Researcher: What is the target, and where does the binder sit?

Modeller: It is the biopolymer transporter ExbD from Cytophagales, possibly a single domain. The starting 64-residue minibinder pairs with target strands and lays helices against a hydrophobic stretch near the target's N-terminus. All structures and outcomes here are computed, with no experimental confirmation.

Researcher: The target sequence is MSHPYTHTRPELQTGSMADIAFLMLTFFLMTTQITNHIGLALVLPQPNNVLAAPVHKRNLFTVQVNAANRFLVNGEVRTELDGLREEIKIFVLNNGRDVTRSDNPEKAVVSLKADRGTTHRAYIYALDEIQAAYYELYAEQAGISAEAFRKLDLGRHADRVLYEKGRKGIPMNISIAEL

The starting binder is DDYDYYAVSYNGRRFLVEISKELASKLDEEQKRLVFEVAADAEANGNPERRRFLRSLGIIVQRI

This is the structural model for those sequences.
């Protein structure tokens, strides 16, 4: 008995607090006078394990892809992504040296956005280059080649140790939009 | 540029939530927490219809 199709939604999670929050948020936004929270504060759901902190723009490295297969990297238009890996590595490892780049690798986020009509191919190309930048960082920290790092078998203890060494202090913070 | 950015943790997972400054000016802190929960949940559970609706309102969510 195989199921060739997979449902991504939790079954049996009806009545989710997020569903209630969505209905209330929708109601607030569709009515101008009810954006006043006085009458509605009594029915607002309690947030469930939601923590949020502001992100300063210097900790964002932005890559946008449009329908014309052009890239916008931190506001600069390009037709190709040559040099992107090095730019991302400099951004991630900035550690406060340039005030326009990340404070540290843990706060650094690389954001990939696709405009309407962006081809899957162009989107994947940009994503692959962003991931490659991080794998190059990890490989350098682990003391092996990027090719070797990508081939690590996490089922093997020794390889898992190298993997953890490579990633130490440099989380792969890629913010991904799926269309 | 015209967005406020937030790193959001929801059920052990991390998201980047963007709220347009126009919308953010209309929301108090409690309403922003609702936005964070709704956006993170829509992304975590793969609700593309809800994500498109949020985007039409000036709310963008991406997982990290």
């Amino acid at each position: 008995m195989s199921h060739p199709y997979t449902h991504t939604r939790p079954e049996l999670q009806t009545g989710s607090m997020a569903d209630i929050a969505f209905l209330m948020l929708t109601f607030f936004l569709m009515t101008t006078q009810i954006t006043n929270h006085i009458g509605l504060a009594l029915v607002l759901p309690q947030p469930n394990n939601v923590l949020a902190a502001p992100v300063h723009k210097r900790n964002l490295f932005t890559v946008q892809v449009n329908a014309a297969n052009r890239f916008l990297v931190n506001g600069e238009v390009r037709t190709e992504l040559d040099g992107l890996r090095e730019e991302i590595k400099i951004f991630v490892l900035n550690n406060g040296r340039d005030v326009t780049r990340s404070d540290n690798p843990e706060k650094a986020v690389v954001s990939l956005k696709a405009d309407r009509g962006t081809t899957h191919r162009a989107y994947i190309y940009a994503l692959d280059e962003i991931q490659a930048a991080y794998y190059e960082l990890y490989a350098e920290q682990a003391g092996i080649s990027a090719e070797a790092f990508r081939k690590l078998d996490l089922g093997r203890h020794a390889d898992r140790v190298l993997y953890e060494k490579g990633r130490k202090g440099i989380p792969m913070n890629i913010s991904i939009a799926e269309l | 540029d015209d967005y406020d950015y937030y790193a959001v943790s929801y059920n052990g997972r991390r998201f980047l939530v963007e709220i347009s400054k126009e919308l953010a000016s209309k929301l108090d802190e409690e309403q922003k927490r609702l936005v964070f929960e709704v956006a993170a949940d829509a992304e975590a559970n793969g609700n593309p219809e809800r994500r498109r609706f949020l985007r039409s309102l000036g709310i963008i969510v991406q997982r990290i």

Call the best design so far the template. Compared with it, does E30->Q with L57->Q improve binding?

Modeller: Yes, predicted binding improves, and both changes stay. These helix positions still touch target L44 and L29, respectively, while binder N11 gains a hydrogen bond to target N49 and binder F53 reaches target L29. Neither change can be credited alone.

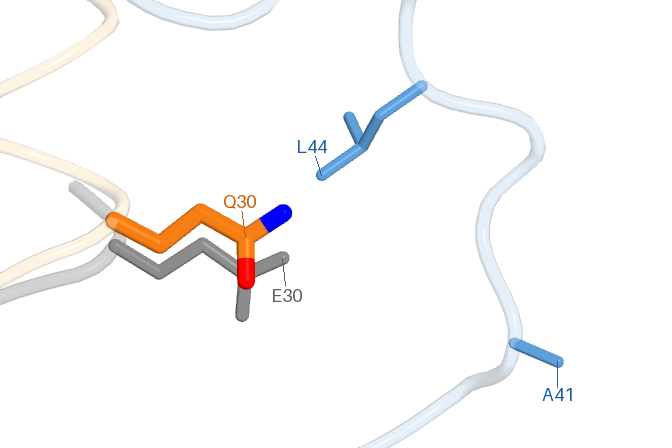
E30->Q near target A41 and L44, with the old side chain gray, the new orange and target residues blue. Here and below, any dashes link polar atoms that lie close in one sampled model; some don't hold up in repeat predictions, and the text doesn't count them.

Researcher: Does A7->S with R14->L gain or lose affinity?

Modeller: It loses predicted affinity. Strand position 7 keeps its backbone pairing with target A53, but leucine cannot replace R14's hydrogen bond to target N173. That may explain the loss, along with binder Q62 no longer resting against target S175 and I176.

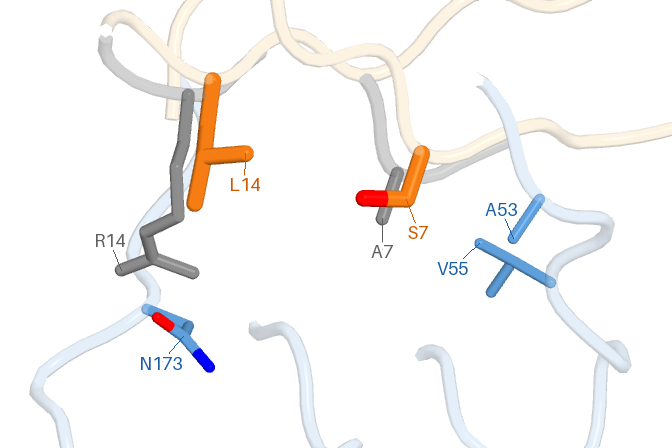
A7->S and R14->L with target A53, V55 and N173.

Researcher: If the binder carries R50->F, does binding strengthen?

Modeller: No, it is predicted to weaken. The helix arginine forms a salt bridge with target D19 and touches F22. Phenylalanine meets target L25 instead, and the binder shifts, suggesting that hydrophobic contact does not make up for the charge pair.

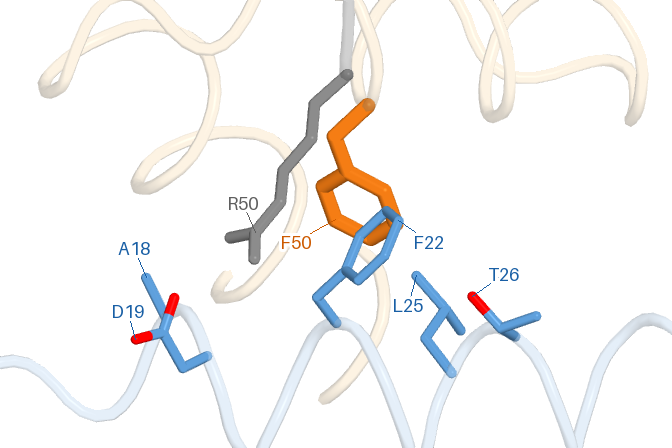
R50->F with target D19, F22 and L25.

Researcher: Does L16->F with R33->T improve on the template?

Modeller: No, predicted binding declines. Strand position 16 leaves target S175 for V55 and V109, while helix position 33, previously free, grazes target Q46. Binder R63 loses its backbone bond to target I176, so the bulkier ring may disturb strand pairing.

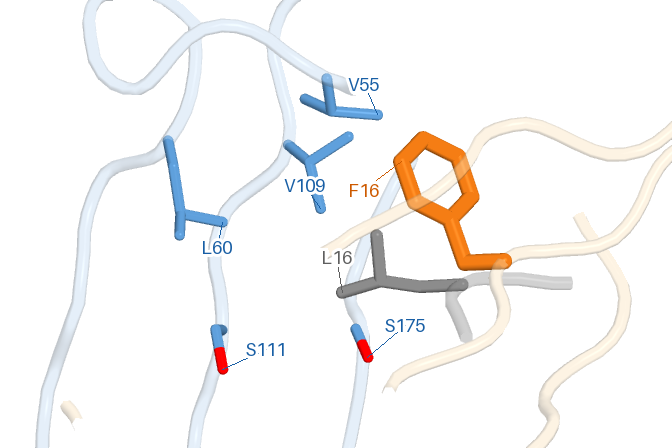
L16->F with target V55, V109 and S175.

Researcher: Does N11->H gain or lose affinity?

Modeller: Neither; predicted affinity is about the same, and the template stays. This loop residue trades a hydrogen bond to target N49 for contact with T14 and N49, apparently an even exchange.

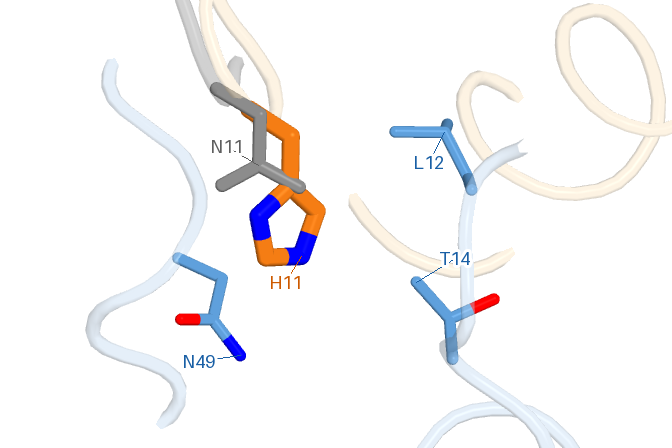
N11->H with target L12, T14 and N49.

Researcher: Would R33->N with R55->I strengthen binding?

Modeller: Yes, in the prediction, and both join the template. Neither helix arginine has a steady partner. N33's short amide hydrogen-bonds to target Q46 and touches P47, while I55 finds a hydrophobic partner in target L179. Either could contribute, as could binder R51's new bond to the backbone of target E178.

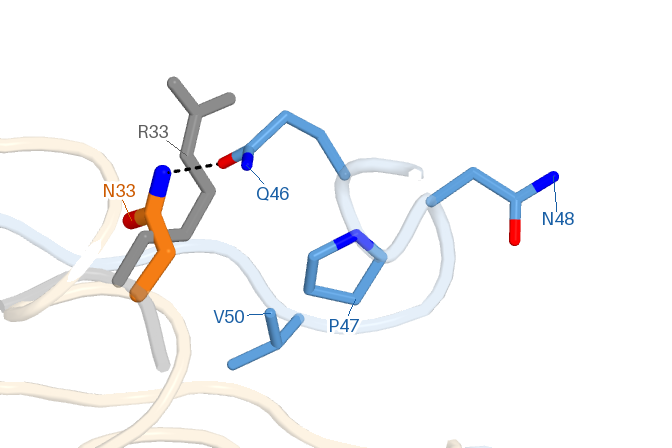
R33->N with target Q46 and P47.

Researcher: Does the V8->I design bind better than the template?

Modeller: No, predicted binding declines. Valine only brushes target V50, L51 and A52, whereas isoleucine presses against A52. The extra bulk may displace this strand, since binder N11 loses its backbone bond to target N49. Binder N33's bond to target Q46 also goes.

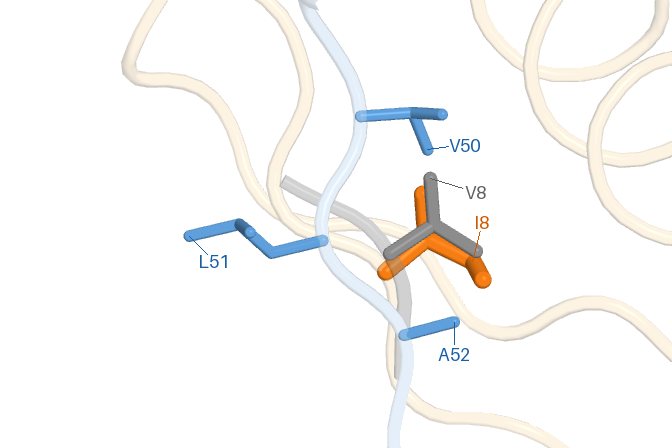
V8->I with target V50, L51 and A52.

Researcher: Do N11->W, V38->I and F53->S together gain or lose affinity?

Modeller: They lose predicted affinity. W11 keeps only the backbone pairing among N11's hydrogen bonds to target N49. In the helices, I38 loses target L25, and small, polar S53 skims target F22 where phenylalanine covers F22, T26 and L29. Reduced hydrophobic contact is a plausible cause.

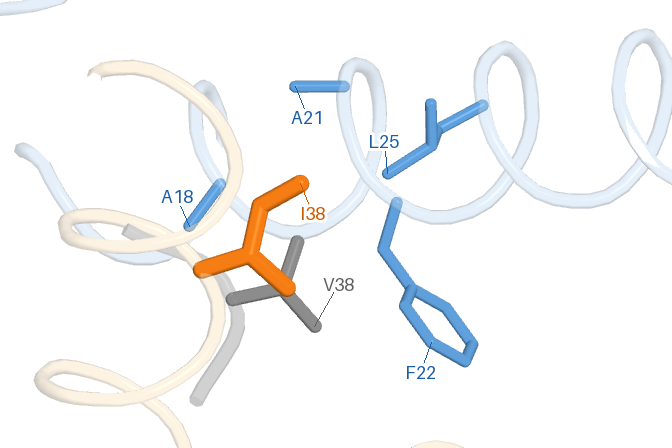
V38->I with target A21, F22 and L25.

Researcher: With Y10->L and R63->K, would binding get stronger?

Modeller: No, it is expected to weaken. Position 10 gives up target N49 and scarcely reaches V50. Position 63 keeps its positive charge but loses its backbone bond to target I176, suggesting looser strand pairing.

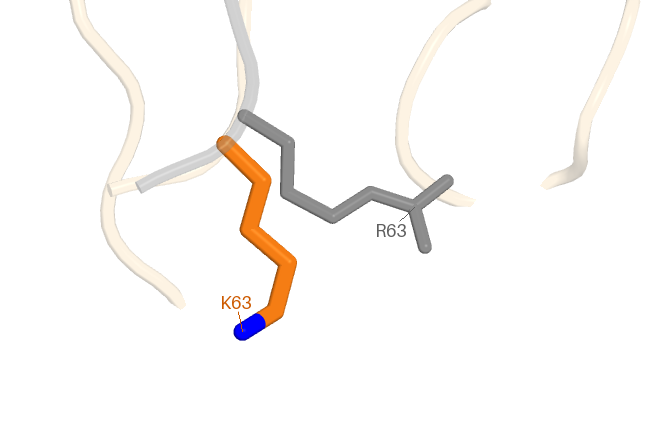
R63->K, with no target residue close enough to draw.

Researcher: Does A7->L improve binding over the template?

Modeller: Yes, predicted binding improves, and leucine is kept. Both residues pair with the backbone of target A53. Leucine offers more hydrophobic surface, but the unchanged contacts do not explain the gain.

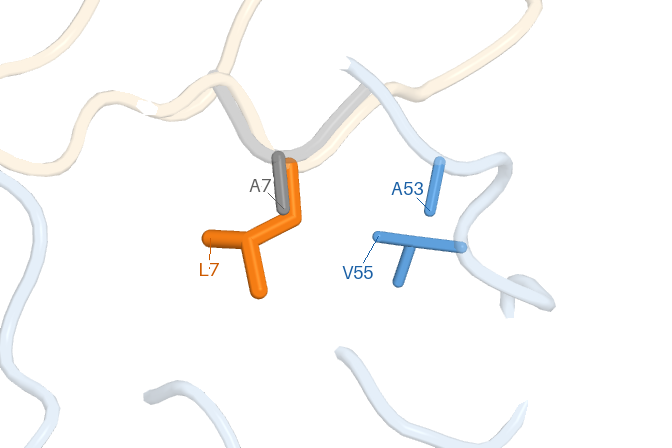
A7->L with target A53 and V55.

Researcher: Does N33->V with I60->F gain or lose affinity?

Modeller: It loses modelled affinity. Position 33 still touches target P47, but strand position 60 loses target L179, perhaps because the ring fits less well than isoleucine. Binder E43 also approaches target E178, gaining a backbone hydrogen bond but bringing negative charges together.

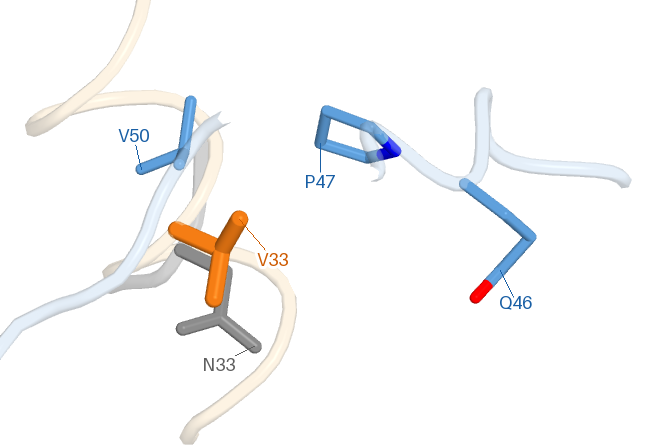
N33->V with target Q46, P47 and V50.

Researcher: Would carrying Q31->M strengthen binding?

Modeller: No, predicted binding stays about level, so the template stands. The helix methionine keeps target F28 and adds L25, while binder K26 loses target T32. These effects may cancel.

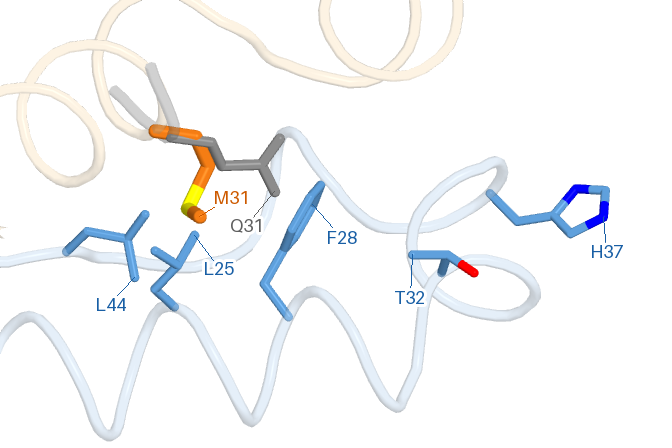
Q31->M with target L25, F28 and T32.

Researcher: Does S9->D with K26->F improve on the template?

Modeller: No, computed binding declines. D9 retains the backbone pairing with target L51, while helix position 26 leaves target T32 and only grazes F28. The new charge on the pairing strand or the lost contact could be responsible.

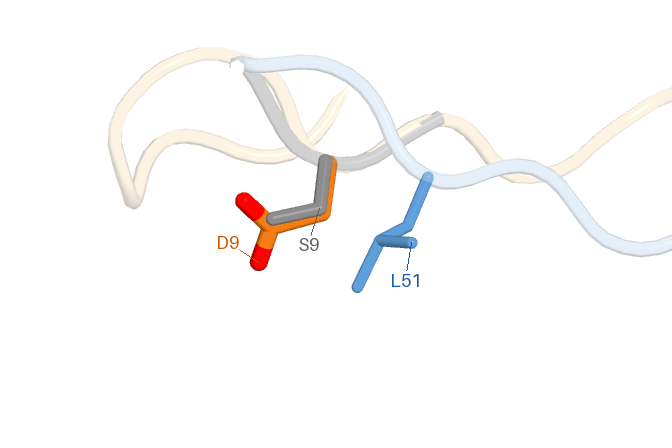
S9->D with target L51.

Researcher: Do L16->T, L34->Y and N45->R gain or lose affinity?

Modeller: Predicted affinity falls steeply. T16 hydrogen-bonds to target S175 but loses L60. Helix position 34 leaves target A21 and F28 for M24, L44 and P47, adding hydrogen bonds to the target backbone. Previously free position 45 forms a salt bridge with target D19. Binder I55 loses target L179, but the contacts do not readily explain so large a drop.

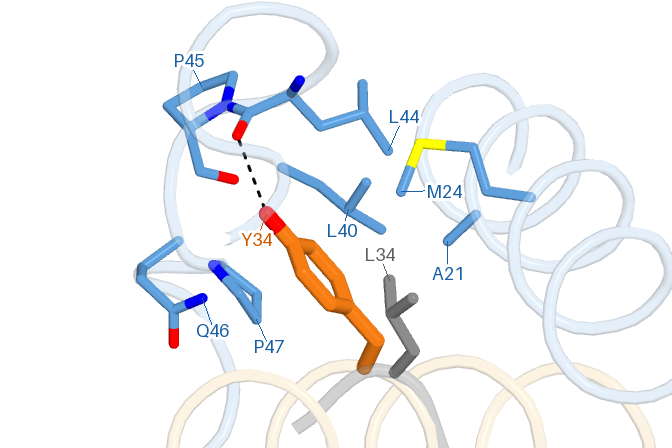
L34->Y with target A21, M24, L44 and P47.

Researcher: Would E18->D, L34->R and I64->Q make binding stronger?

Modeller: Yes, it is predicted to strengthen, and all three are kept. The shorter D18 preserves its strand's salt bridge with target K113. R34 leaves target A21 and F28, just brushing P45 and P47. Terminal Q64 adds a hydrogen bond to target S175, which isoleucine only touches. That polar match may help, though its effect is not isolated.

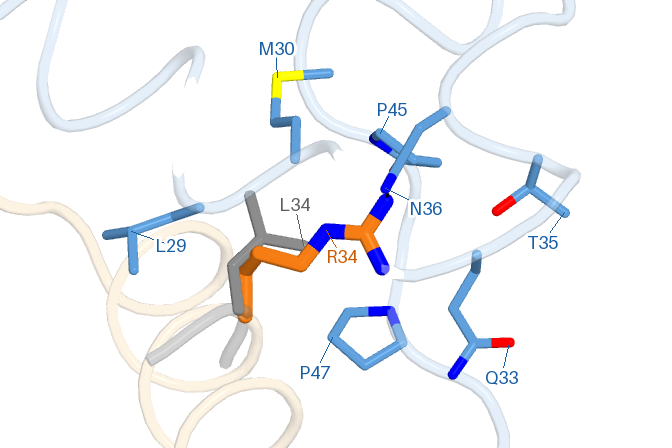
L34->R with target residues including P45 and P47.

Researcher: Does L27->F improve binding over the template?

Modeller: No, predicted binding declines. The loop leucine has no steady partner, whereas phenylalanine reaches target F22 and L25. The binder shifts, however, separating its D1 from target K57 and its Y6 from target A53. Accommodating the ring may cost more than it adds.

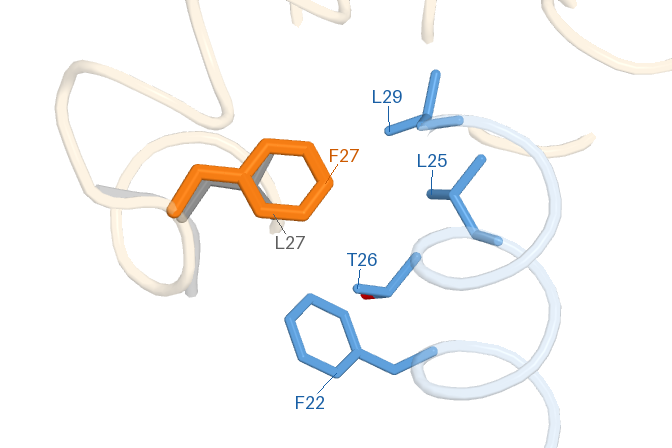
L27->F with target F22 and L25.

Researcher: Which design is best overall?

Modeller: The one carrying A7->L, E18->D, E30->Q, R33->N, L34->R, R55->I, L57->Q and I64->Q. Its predicted binding is far better than the start's, and its interface is modelled confidently.

Its sequence is DDYDYYLVSYNGRRFLVDISKELASKLDEQQKNRVFEVAADAEANGNPERRRFLISQGIIVQRQ

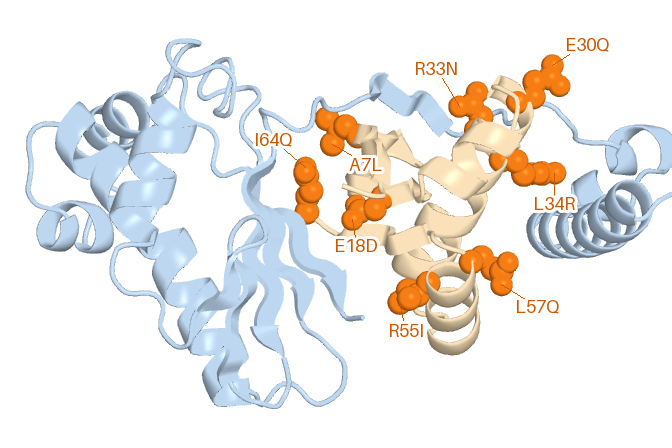
The final complex, with the target pale blue, the binder pale orange and side chains that differ from the start as orange spheres.

Researcher: What does this target want from a binder?

Modeller: The predictions favor backbone pairing of binder positions 5, 7, 9 and 63 with target V55, A53, L51 and I176, respectively. Aliphatic side chains suit the nearby hydrophobic residues: leucine at binder 7, the only gain isolated to one change, ends up against target V55, and isoleucines at binder 55 and 60 meet target L179.

They also favor an acid at binder 18 facing target K113, glutamines at binder 62 and 64 bonding to target S111 and S175, and asparagine at binder 33 beside target P47.

They argue against isoleucine at binder 8, phenylalanine at binder 27 or 50, and combinations that loosen strand pairing. A new contact is no assurance of better predicted binding when established ones are lost.